# Reading a nanobody interface on a mycobacterial TNT domain

The target is a TNT domain-containing protein from Mycobacterium shigaense, and the sequence used here may be just one domain of it.

Target: MTDADITSLDGKWLDRIGAERGKWLALEGIPYEGRALPHTSLNELYYSYKSNAAAGLPPGWKMEYSLAAPWFGHPGGGPQFLILASDGQRASIEQLLIRKFLLRP

Starting nanobody: QVQLQESGGGLVQAGGSLRLSCKASGITSGLNILTWYRQAPGKERELVALILSETFRPTVDSVKGRFTISRDNVQNTVYLEMNNLKPEDTAVYYCNAINNNIRESYWGQGTQVTVSS

A model of the two together, with the target as the first chain:
């Protein structure tokens, strides 16, 4: 994603079905079948976060996206996002909250 | 509130083209996520393309290079330009608009696209 793409997410609500030690974010408002998750994910906790993308990422960090592939009998296609630290390690949701890239409701 | 109305569907031969329109009315200034979905008989509704910004407009692989999503903010209209249509593109096409700031989602009633071989 370009810096303009990342900035376009500023103030938007991102969400996650699953534990906050996980790495992947989705876009709030995408129906469940667009996320291509197993039906067992319906038993997981749901979290919403406001993107603070205008604050920017630390130097050398980047954000990537993909559209969820067809999986678990679902068509997918929903955007999903991942933040990479400067060493190429995937940042957890917890790390993004600490760095205030994500804000709780 | 926001109302969405799709138009431009119909019957077209394989290899043909259609442009779908989705007119938004009501309080439209906060709509910041715009999406086209489709649903074929017996299948789940699938995402086709979305607008996250003027330059960030992803499309799913099955329609990449054939379908283009666009927006006219003056007319409050979202378009889906469909080229090189195939019988497998036959579906009801739905417009979705989200005001993500207030977490509100709006759907149109859909428009039928039928691609004959």
């Amino acid at each position: 994603m370009t810096d303009a793409d990342i900035t376009s997410l500023d103030g938007k609500w991102l969400d996650r079905i699953g534990a906050e030690r996980g790495k992947w974010l989705a876009l709030e408002g995408i129906p469940y079948e667009g996320r291509a998750l197993p039906h067992t994910s319906l038993n997981e906790l749901y979290y919403s976060y406001k993107s603070n993308a205008a604050a920017g990422l630390p130097p050398g960090w980047k954000m990537e996206y993909s559209l969820a592939a067809p999986w678990f009998g679902h068509p997918g296609g929903g955007p999903q996002f991942l933040i990479l630290a400067s060493d190429g390690q995937r940042a957890s949701i917890e790390q993004l909250l600490i760095r205030k890239f994500l804000l709780r409701p | 509130q926001v109302q969405l109305q799709e138009s431009g569907g119909g019957l077209v031969q394989a290899g043909g083209s259609l442009r779908l329109s989705c007119k938004a009315s009501g309080i439209t200034s906060g709509l910041n996520i715009l999406t086209w979905y489709r649903q074929a008989p017996g299948k789940e509704r699938e995402l086709v393309a979305l607008i996250l910004s003027e330059t960030f407009r992803p499309t799913v692989d099955s329609v990449k290079g054939r379908f283009t999503i666009s927006r006219d903010n003056v007319q409050n209209t979202v378009y889906l330009e469909m080229n090189n249509l195939k019988p497998e593109d036959t579906a009801v096409y739905y417009c979705n608009a989200i005001n993500n700031n207030i977490r509100e989602s709006y759907w149109g009633q859909g428009t039928q696209v039928t691609v004959s071989s």

The site spans several strands, loops and helical segments. On one side, the target's Lys12, Trp13 and Glu28 offer charges and an aromatic ring to the nanobody's CDR1 and CDR3 loops. On the other, its Tyr65, Leu67 and Pro79 form a greasier surface facing CDR2, while the nanobody framework meets the target's Pro31, His74 and Pro75.

Residues are numbered sequentially along each chain, without an antibody numbering scheme. Each mutant is built on the running best and compared with it. All structures and binding outcomes here are predictions from modeled interfaces, not measurements.

## Leu50Lys and Asn100Gly

Combining Leu50Lys in CDR2 with Asn100Gly in CDR3 is predicted to bind far worse, with no reliable docked arrangement. Leu50 normally rests against the target's Pro79, while Asn100 contacts its Lys12 and Trp13 and hydrogen-bonds to the Trp13 backbone. Lysine brings charge to a nonpolar contact and glycine removes a side chain, so either could be responsible.

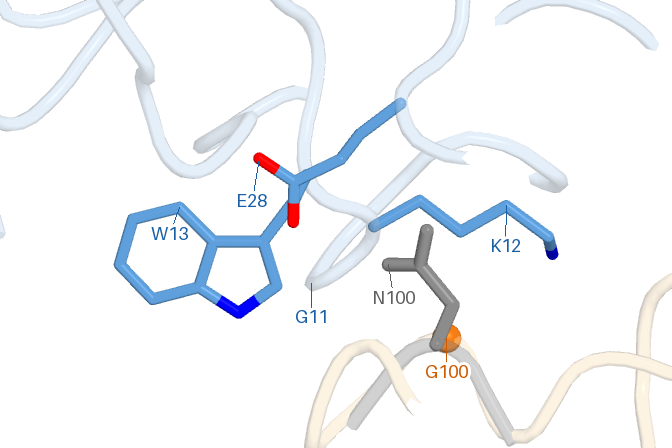
Asn100Gly laid onto the earlier pose, with the old side chain gray, the new residue orange and target Gly11, Lys12, Trp13 and Glu28 blue. In every panel, a dashed line is a polar contact in that particular model; only those that persist from model to model count as bonds in the text.

## Leu52Tyr and Arg103Met

The pair Leu52Tyr and Arg103Met is strongly disfavored by the calculation, and its placement is uncertain. Leu52 in CDR2 only grazes the target, but Arg103 in CDR3 lies against the target's Trp13, forms a salt bridge with Glu28 and hydrogen-bonds to Ser48. Methionine cannot replace those polar interactions, though the bulkier tyrosine may also contribute.

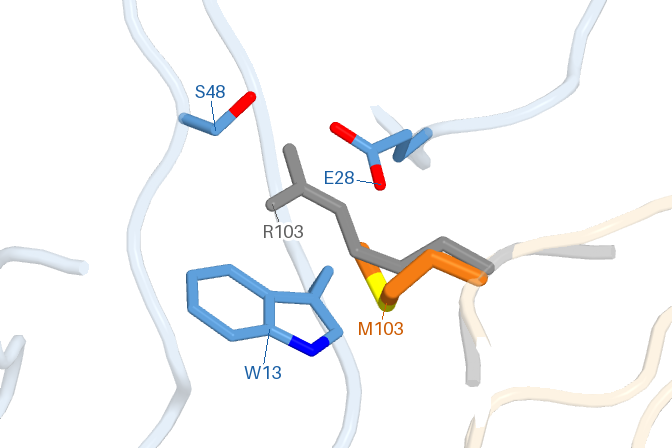
Arg103Met laid onto the earlier pose, near target Trp13, Glu28 and Ser48.

## Asn100Leu and Asn101Arg

With Asn100Leu and Asn101Arg in CDR3, the nanobody is predicted to bind far worse and finds no convincing pose. Leucine lacks the amide that lets asparagine hydrogen-bond to the target's backbone. Asn101 only skims the target's Gly11 and Trp13, and arginine might bring an unwelcome positive charge toward its Lys12. The two effects cannot be separated.

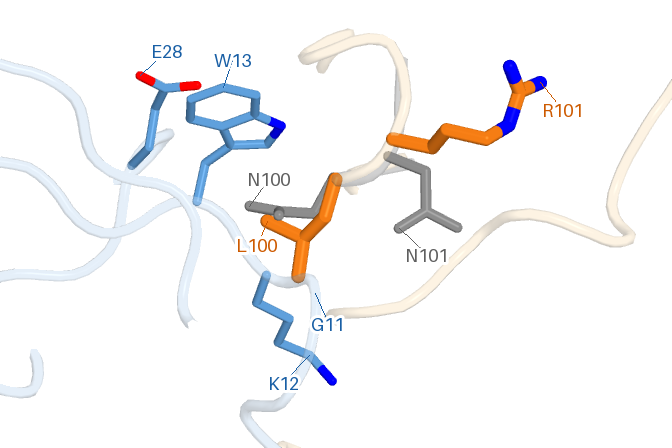
Asn100Leu and Asn101Arg laid onto the earlier pose, near target Gly11, Lys12, Trp13 and Glu28.

## Ser53Ala

Ser53Ala in CDR2 is predicted to be harmless, with no clear gain. Both serine and alanine just brush the target's Ser8, so the hydroxyl seems dispensable. The starting design remains the running best.

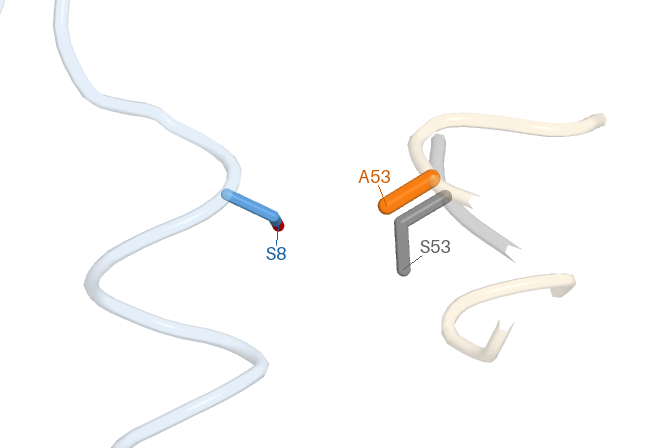
Ser53Ala beside target Ser8.

## Asn99Asp

Asn99Asp in CDR3 is predicted to bind better and becomes the running best. Neither side chain holds a steady contact with the target. Elsewhere, framework Glu44 gains a contact with the target's Glu33, and the nanobody's Asn32 loses one with Lys12. These shifts do not explain the gain, which might come from the added negative charge or a change in loop shape.

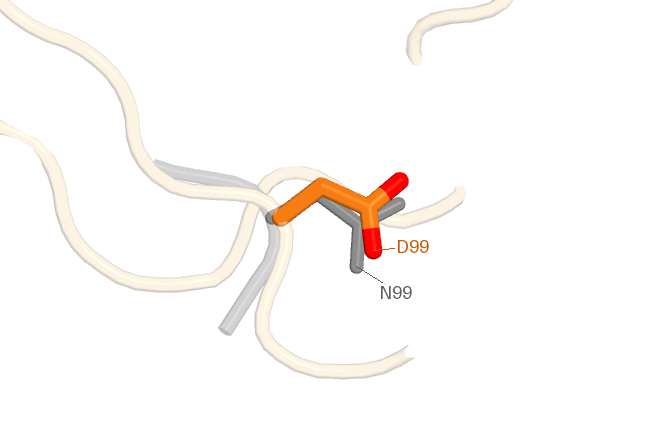
Asn99Asp, with no target residue close enough to draw.

## Ile33Thr

Ile33Thr in CDR1 leaves predicted binding about the same and is not kept. Isoleucine nestles against the target's Lys12 and Leu27, whereas threonine hydrogen-bonds to Lys12. The nanobody's Asn32 adds a backbone hydrogen bond to that lysine, while framework Trp107 loses touch with the target's Pro31. The polar gains appear to offset the lost packing.

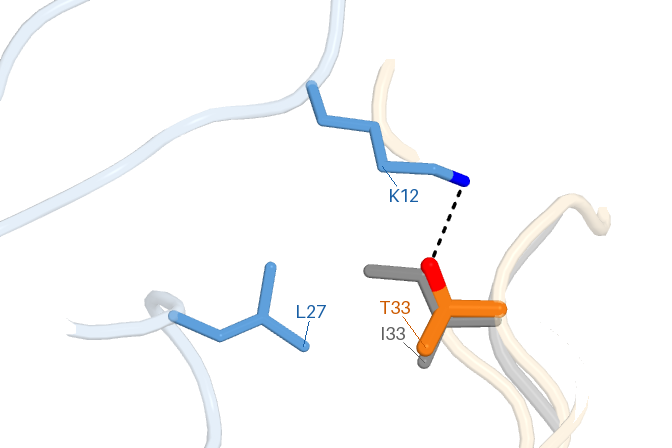
Ile33Thr beside target Lys12 and Leu27.

## Leu52Phe and Ser53Lys

Together, Leu52Phe and Ser53Lys are predicted to be harmful. In the running best, Leu52 makes a backbone hydrogen bond to the target's Lys12. Phenylalanine instead leans on Leu9 and Lys12, while the new lysine meets the target's Ser8 and sits close to the like charge of Lys12.

Framework Arg45 gains a salt bridge with the target's Glu33, but other contacts go, including the nanobody's Phe56 with Asp5. Charge repulsion and the lost hydrogen bond are both plausible costs.

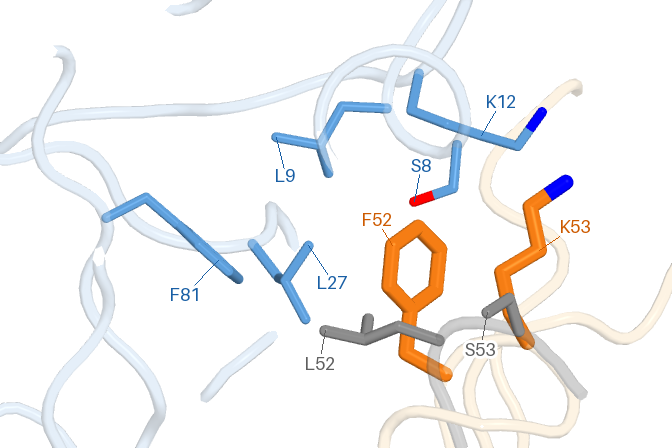
Leu52Phe and Ser53Lys among target Ser8, Leu9, Lys12, Leu27 and Phe81.

## Thr59Phe and Ile98His

The calculation is indifferent to Thr59Phe with Ile98His, and the pair is set aside. Position 59 in CDR2 stays at the fringe of the target's Leu67. In CDR3, histidine keeps isoleucine's contact with the target's Gly29 and adds packing and a hydrogen bond with Glu28. Extra contacts do not necessarily bring a predicted gain.

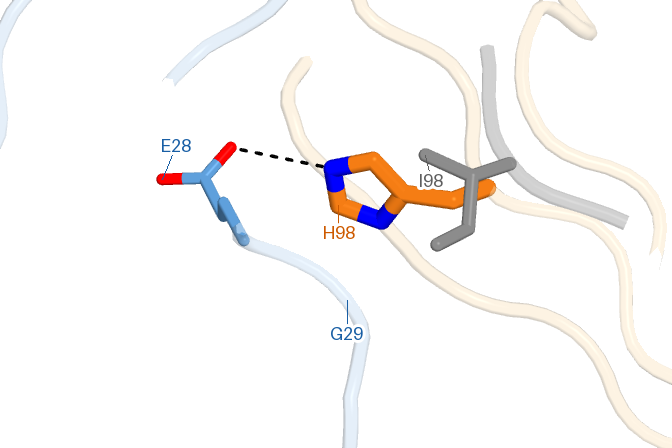
Ile98His beside target Glu28 and Gly29.

## Leu50Gln

On its own, Leu50Gln is predicted to bind far worse, leaving no dependable model of the complex. Glutamine is close to leucine in size but puts a polar amide where hydrocarbon met the target's Pro79. This spot probably needs a nonpolar partner, which would also fit the earlier mutant carrying Leu50Lys.

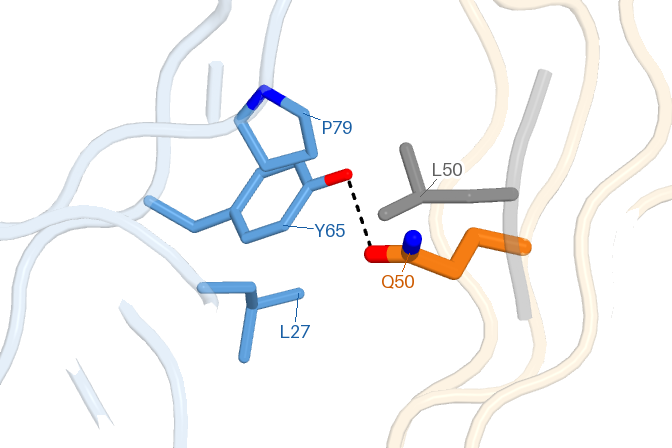
Leu50Gln near target Leu27, Tyr65 and Pro79.

## Ile33Leu

Ile33Leu is disfavored by the calculation. Leucine still reaches the target's Leu27 but no longer Lys12, and the backbone hydrogen bond to Lys12 from the nanobody's Leu52 gives way to one from Asn32. Since threonine is tolerated here, shape may matter more than greasiness: isoleucine and threonine both branch at the beta carbon, and leucine does not.

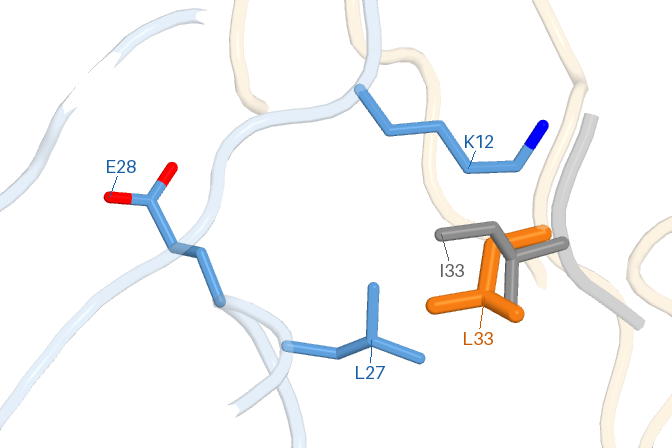
Ile33Leu near target Lys12, Leu27 and Glu28.

## Arg103Tyr

The Arg103Tyr mutant is predicted to bind worse. Tyrosine touches and hydrogen-bonds to the target's Glu28, but gives up the salt bridge, the Trp13 contact and the bond to Ser48. New contacts elsewhere, including a hydrogen bond from the nanobody's Asn100 to the Glu28 backbone, do not compensate. Arginine's length and charge seem to let it serve several partners at once.

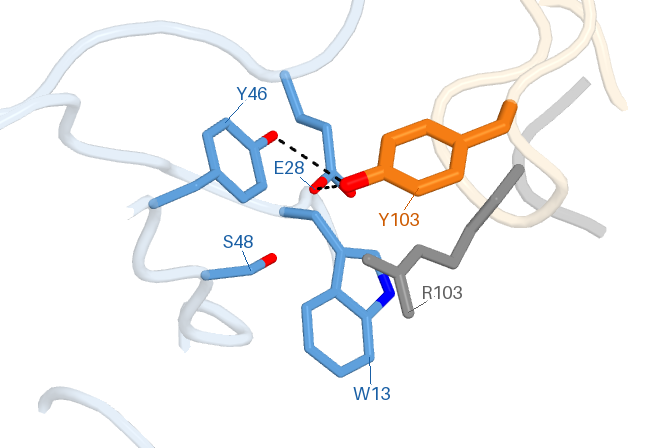
Arg103Tyr among target Trp13, Glu28, Tyr46 and Ser48.

## Ser53Ala and Ile102Thr

Ser53Ala combined with Ile102Thr is predicted to be helpful, and both join Asn99Asp in the running best. Position 53 still just brushes the target's Ser8, and position 102 in CDR3 has no lasting target contact before or after. Nearby, the nanobody's Asn32 gains a hydrogen bond to Lys12 and its Leu52 settles against Leu27, while its Asn100 loses packing with Lys12 and Trp13.

Ser53Ala alone made no clear difference on the starting design, which points toward Ile102Thr or the combination. The effect appears to be indirect.

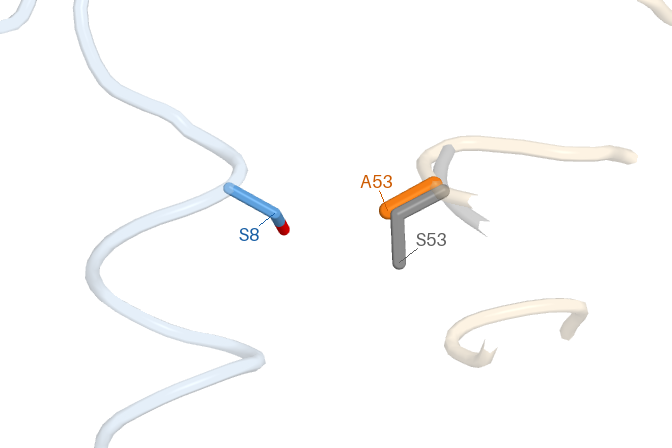
Ser53Ala next to target Ser8.

## Leu50Tyr

Leu50Tyr is predicted to be harmful. Tyrosine keeps the contact with the target's Pro79, reaches Leu67 and hydrogen-bonds to the Gly77 backbone. However, the nanobody's Leu52 loses its packing with Lys12 and Leu27, and its Phe56 lets go of Asp5. The larger ring may push the rest of CDR2 out of place.

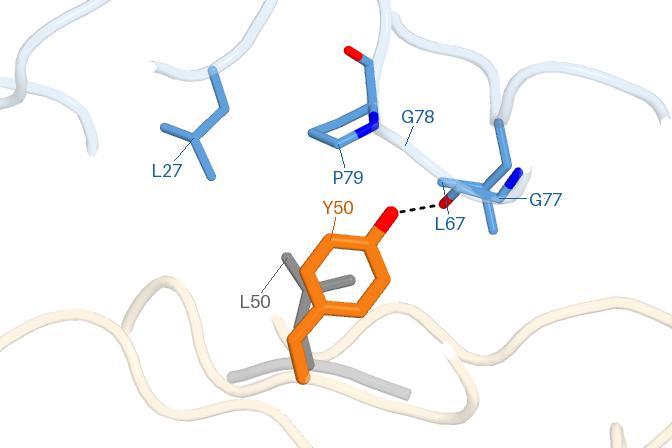
Leu50Tyr among target Leu27, Leu67, Gly77, Gly78 and Pro79.

## Phe56Leu

The calculation disfavors Phe56Leu in CDR2. Leucine meets the same target residues as phenylalanine: Met1, Asp5 and Tyr65. The nanobody's Thr55 gains a hydrogen bond to Asp5, but its Leu52 shifts toward the target's Phe81 and loses both packing and its backbone bond with Lys12. The broad ring may fill this space better and help position the loop.

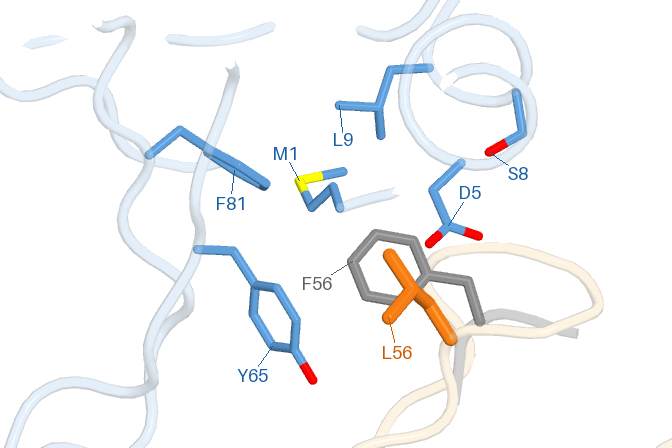
Phe56Leu among target Met1, Asp5, Ser8, Leu9, Tyr65 and Phe81.

## Asn32Asp

Asn32Asp in CDR1 is predicted to be neutral and is not carried forward. A hydrogen bond to the target's Lys12 becomes a salt bridge, while the nanobody's Leu52 loses its packing against that lysine. The trade may simply balance, particularly as a charged group pays more to shed its water.

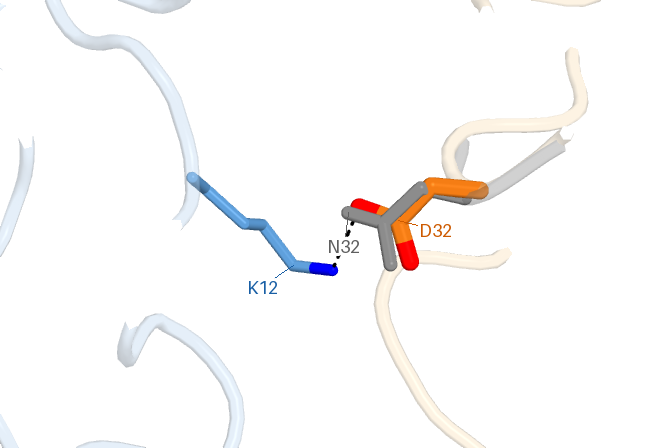
Asn32Asp facing target Lys12.

## Thr55Ser and Arg103Phe

Pairing Thr55Ser with Arg103Phe is predicted to bind far worse, and no trustworthy pose emerges. Thr55 in CDR2 makes only a glancing contact with the target's Asp5. Phenylalanine can offer neither arginine's salt bridge to the target's Glu28 nor its hydrogen bond to Ser48. Given the Arg103Tyr result, it is the likelier cause, though this mutant does not isolate it.

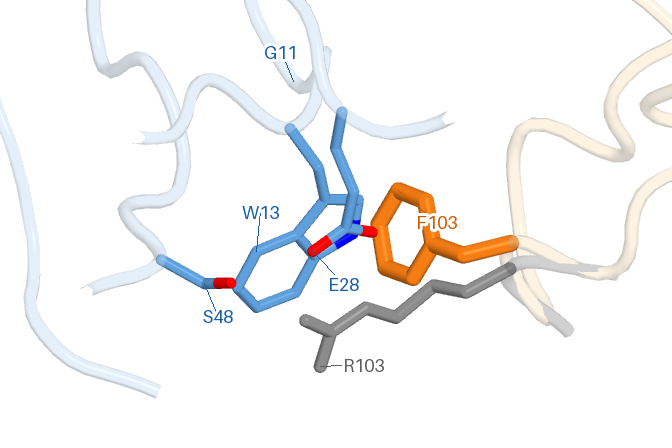
Arg103Phe laid onto the earlier pose, near target Gly11, Trp13, Glu28 and Ser48.

## Asn32Asp and Ile33Thr

Predicted binding is essentially unchanged by Asn32Asp with Ile33Thr, so the running best stays. Aspartate again forms a salt bridge with the target's Lys12. Threonine keeps only the Leu27 contact, which the nanobody's Leu52 now loses. Two individually tolerated substitutions remain tolerated together, without adding up to a gain.

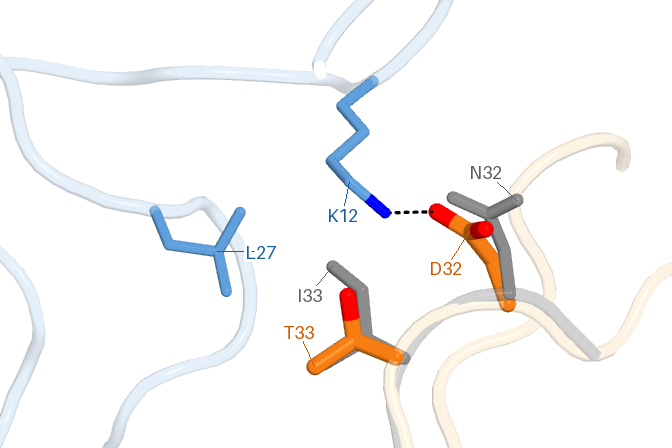
Asn32Asp and Ile33Thr beside target Lys12 and Leu27.

## The final design

The best design overall carries Ser53Ala, Asn99Asp and Ile102Thr. It is predicted to bind far better than the start, with moderate confidence in the modeled interface.

Final nanobody: QVQLQESGGGLVQAGGSLRLSCKASGITSGLNILTWYRQAPGKERELVALILAETFRPTVDSVKGRFTISRDNVQNTVYLEMNNLKPEDTAVYYCNAIDNNTRESYWGQGTQVTVSS

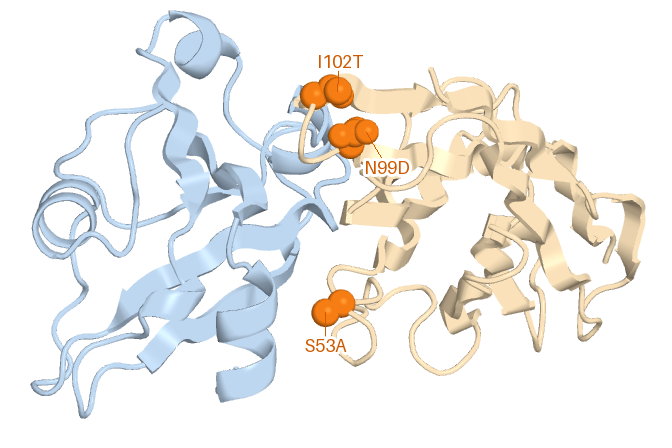
The final complex, with the target pale blue, the nanobody pale orange and side chains that differ from the start as orange spheres.

## What this target wants from a binder

The predictions favor keeping the nanobody's central contacts: a medium-sized nonpolar Leu50 against the target's Pro79, an aromatic Phe56 against Met1, Asp5 and Tyr65, and a long, positive Arg103 spanning Trp13, Glu28 and Ser48. Polar or bulky replacements at 50, a smaller side chain at 56 and uncharged ones at 103 all fare worse.

Facing the target's Lys12, the calculation accepts asparagine or aspartate at nanobody position 32 and a beta-branched residue, but not leucine, at 33. It also seems safest to keep Leu52 and Asn100 and to avoid positive charge at 53, although that evidence comes only from paired substitutions. The framework contacts with the target's Pro31, His74 and Pro75 go untested.

The predicted gains come from small changes at the margins: aspartate at 99, and threonine at 102 together with alanine at 53. None makes a firm target contact, so here the calculation favors preserving the main contacts and adjusting the loops around them.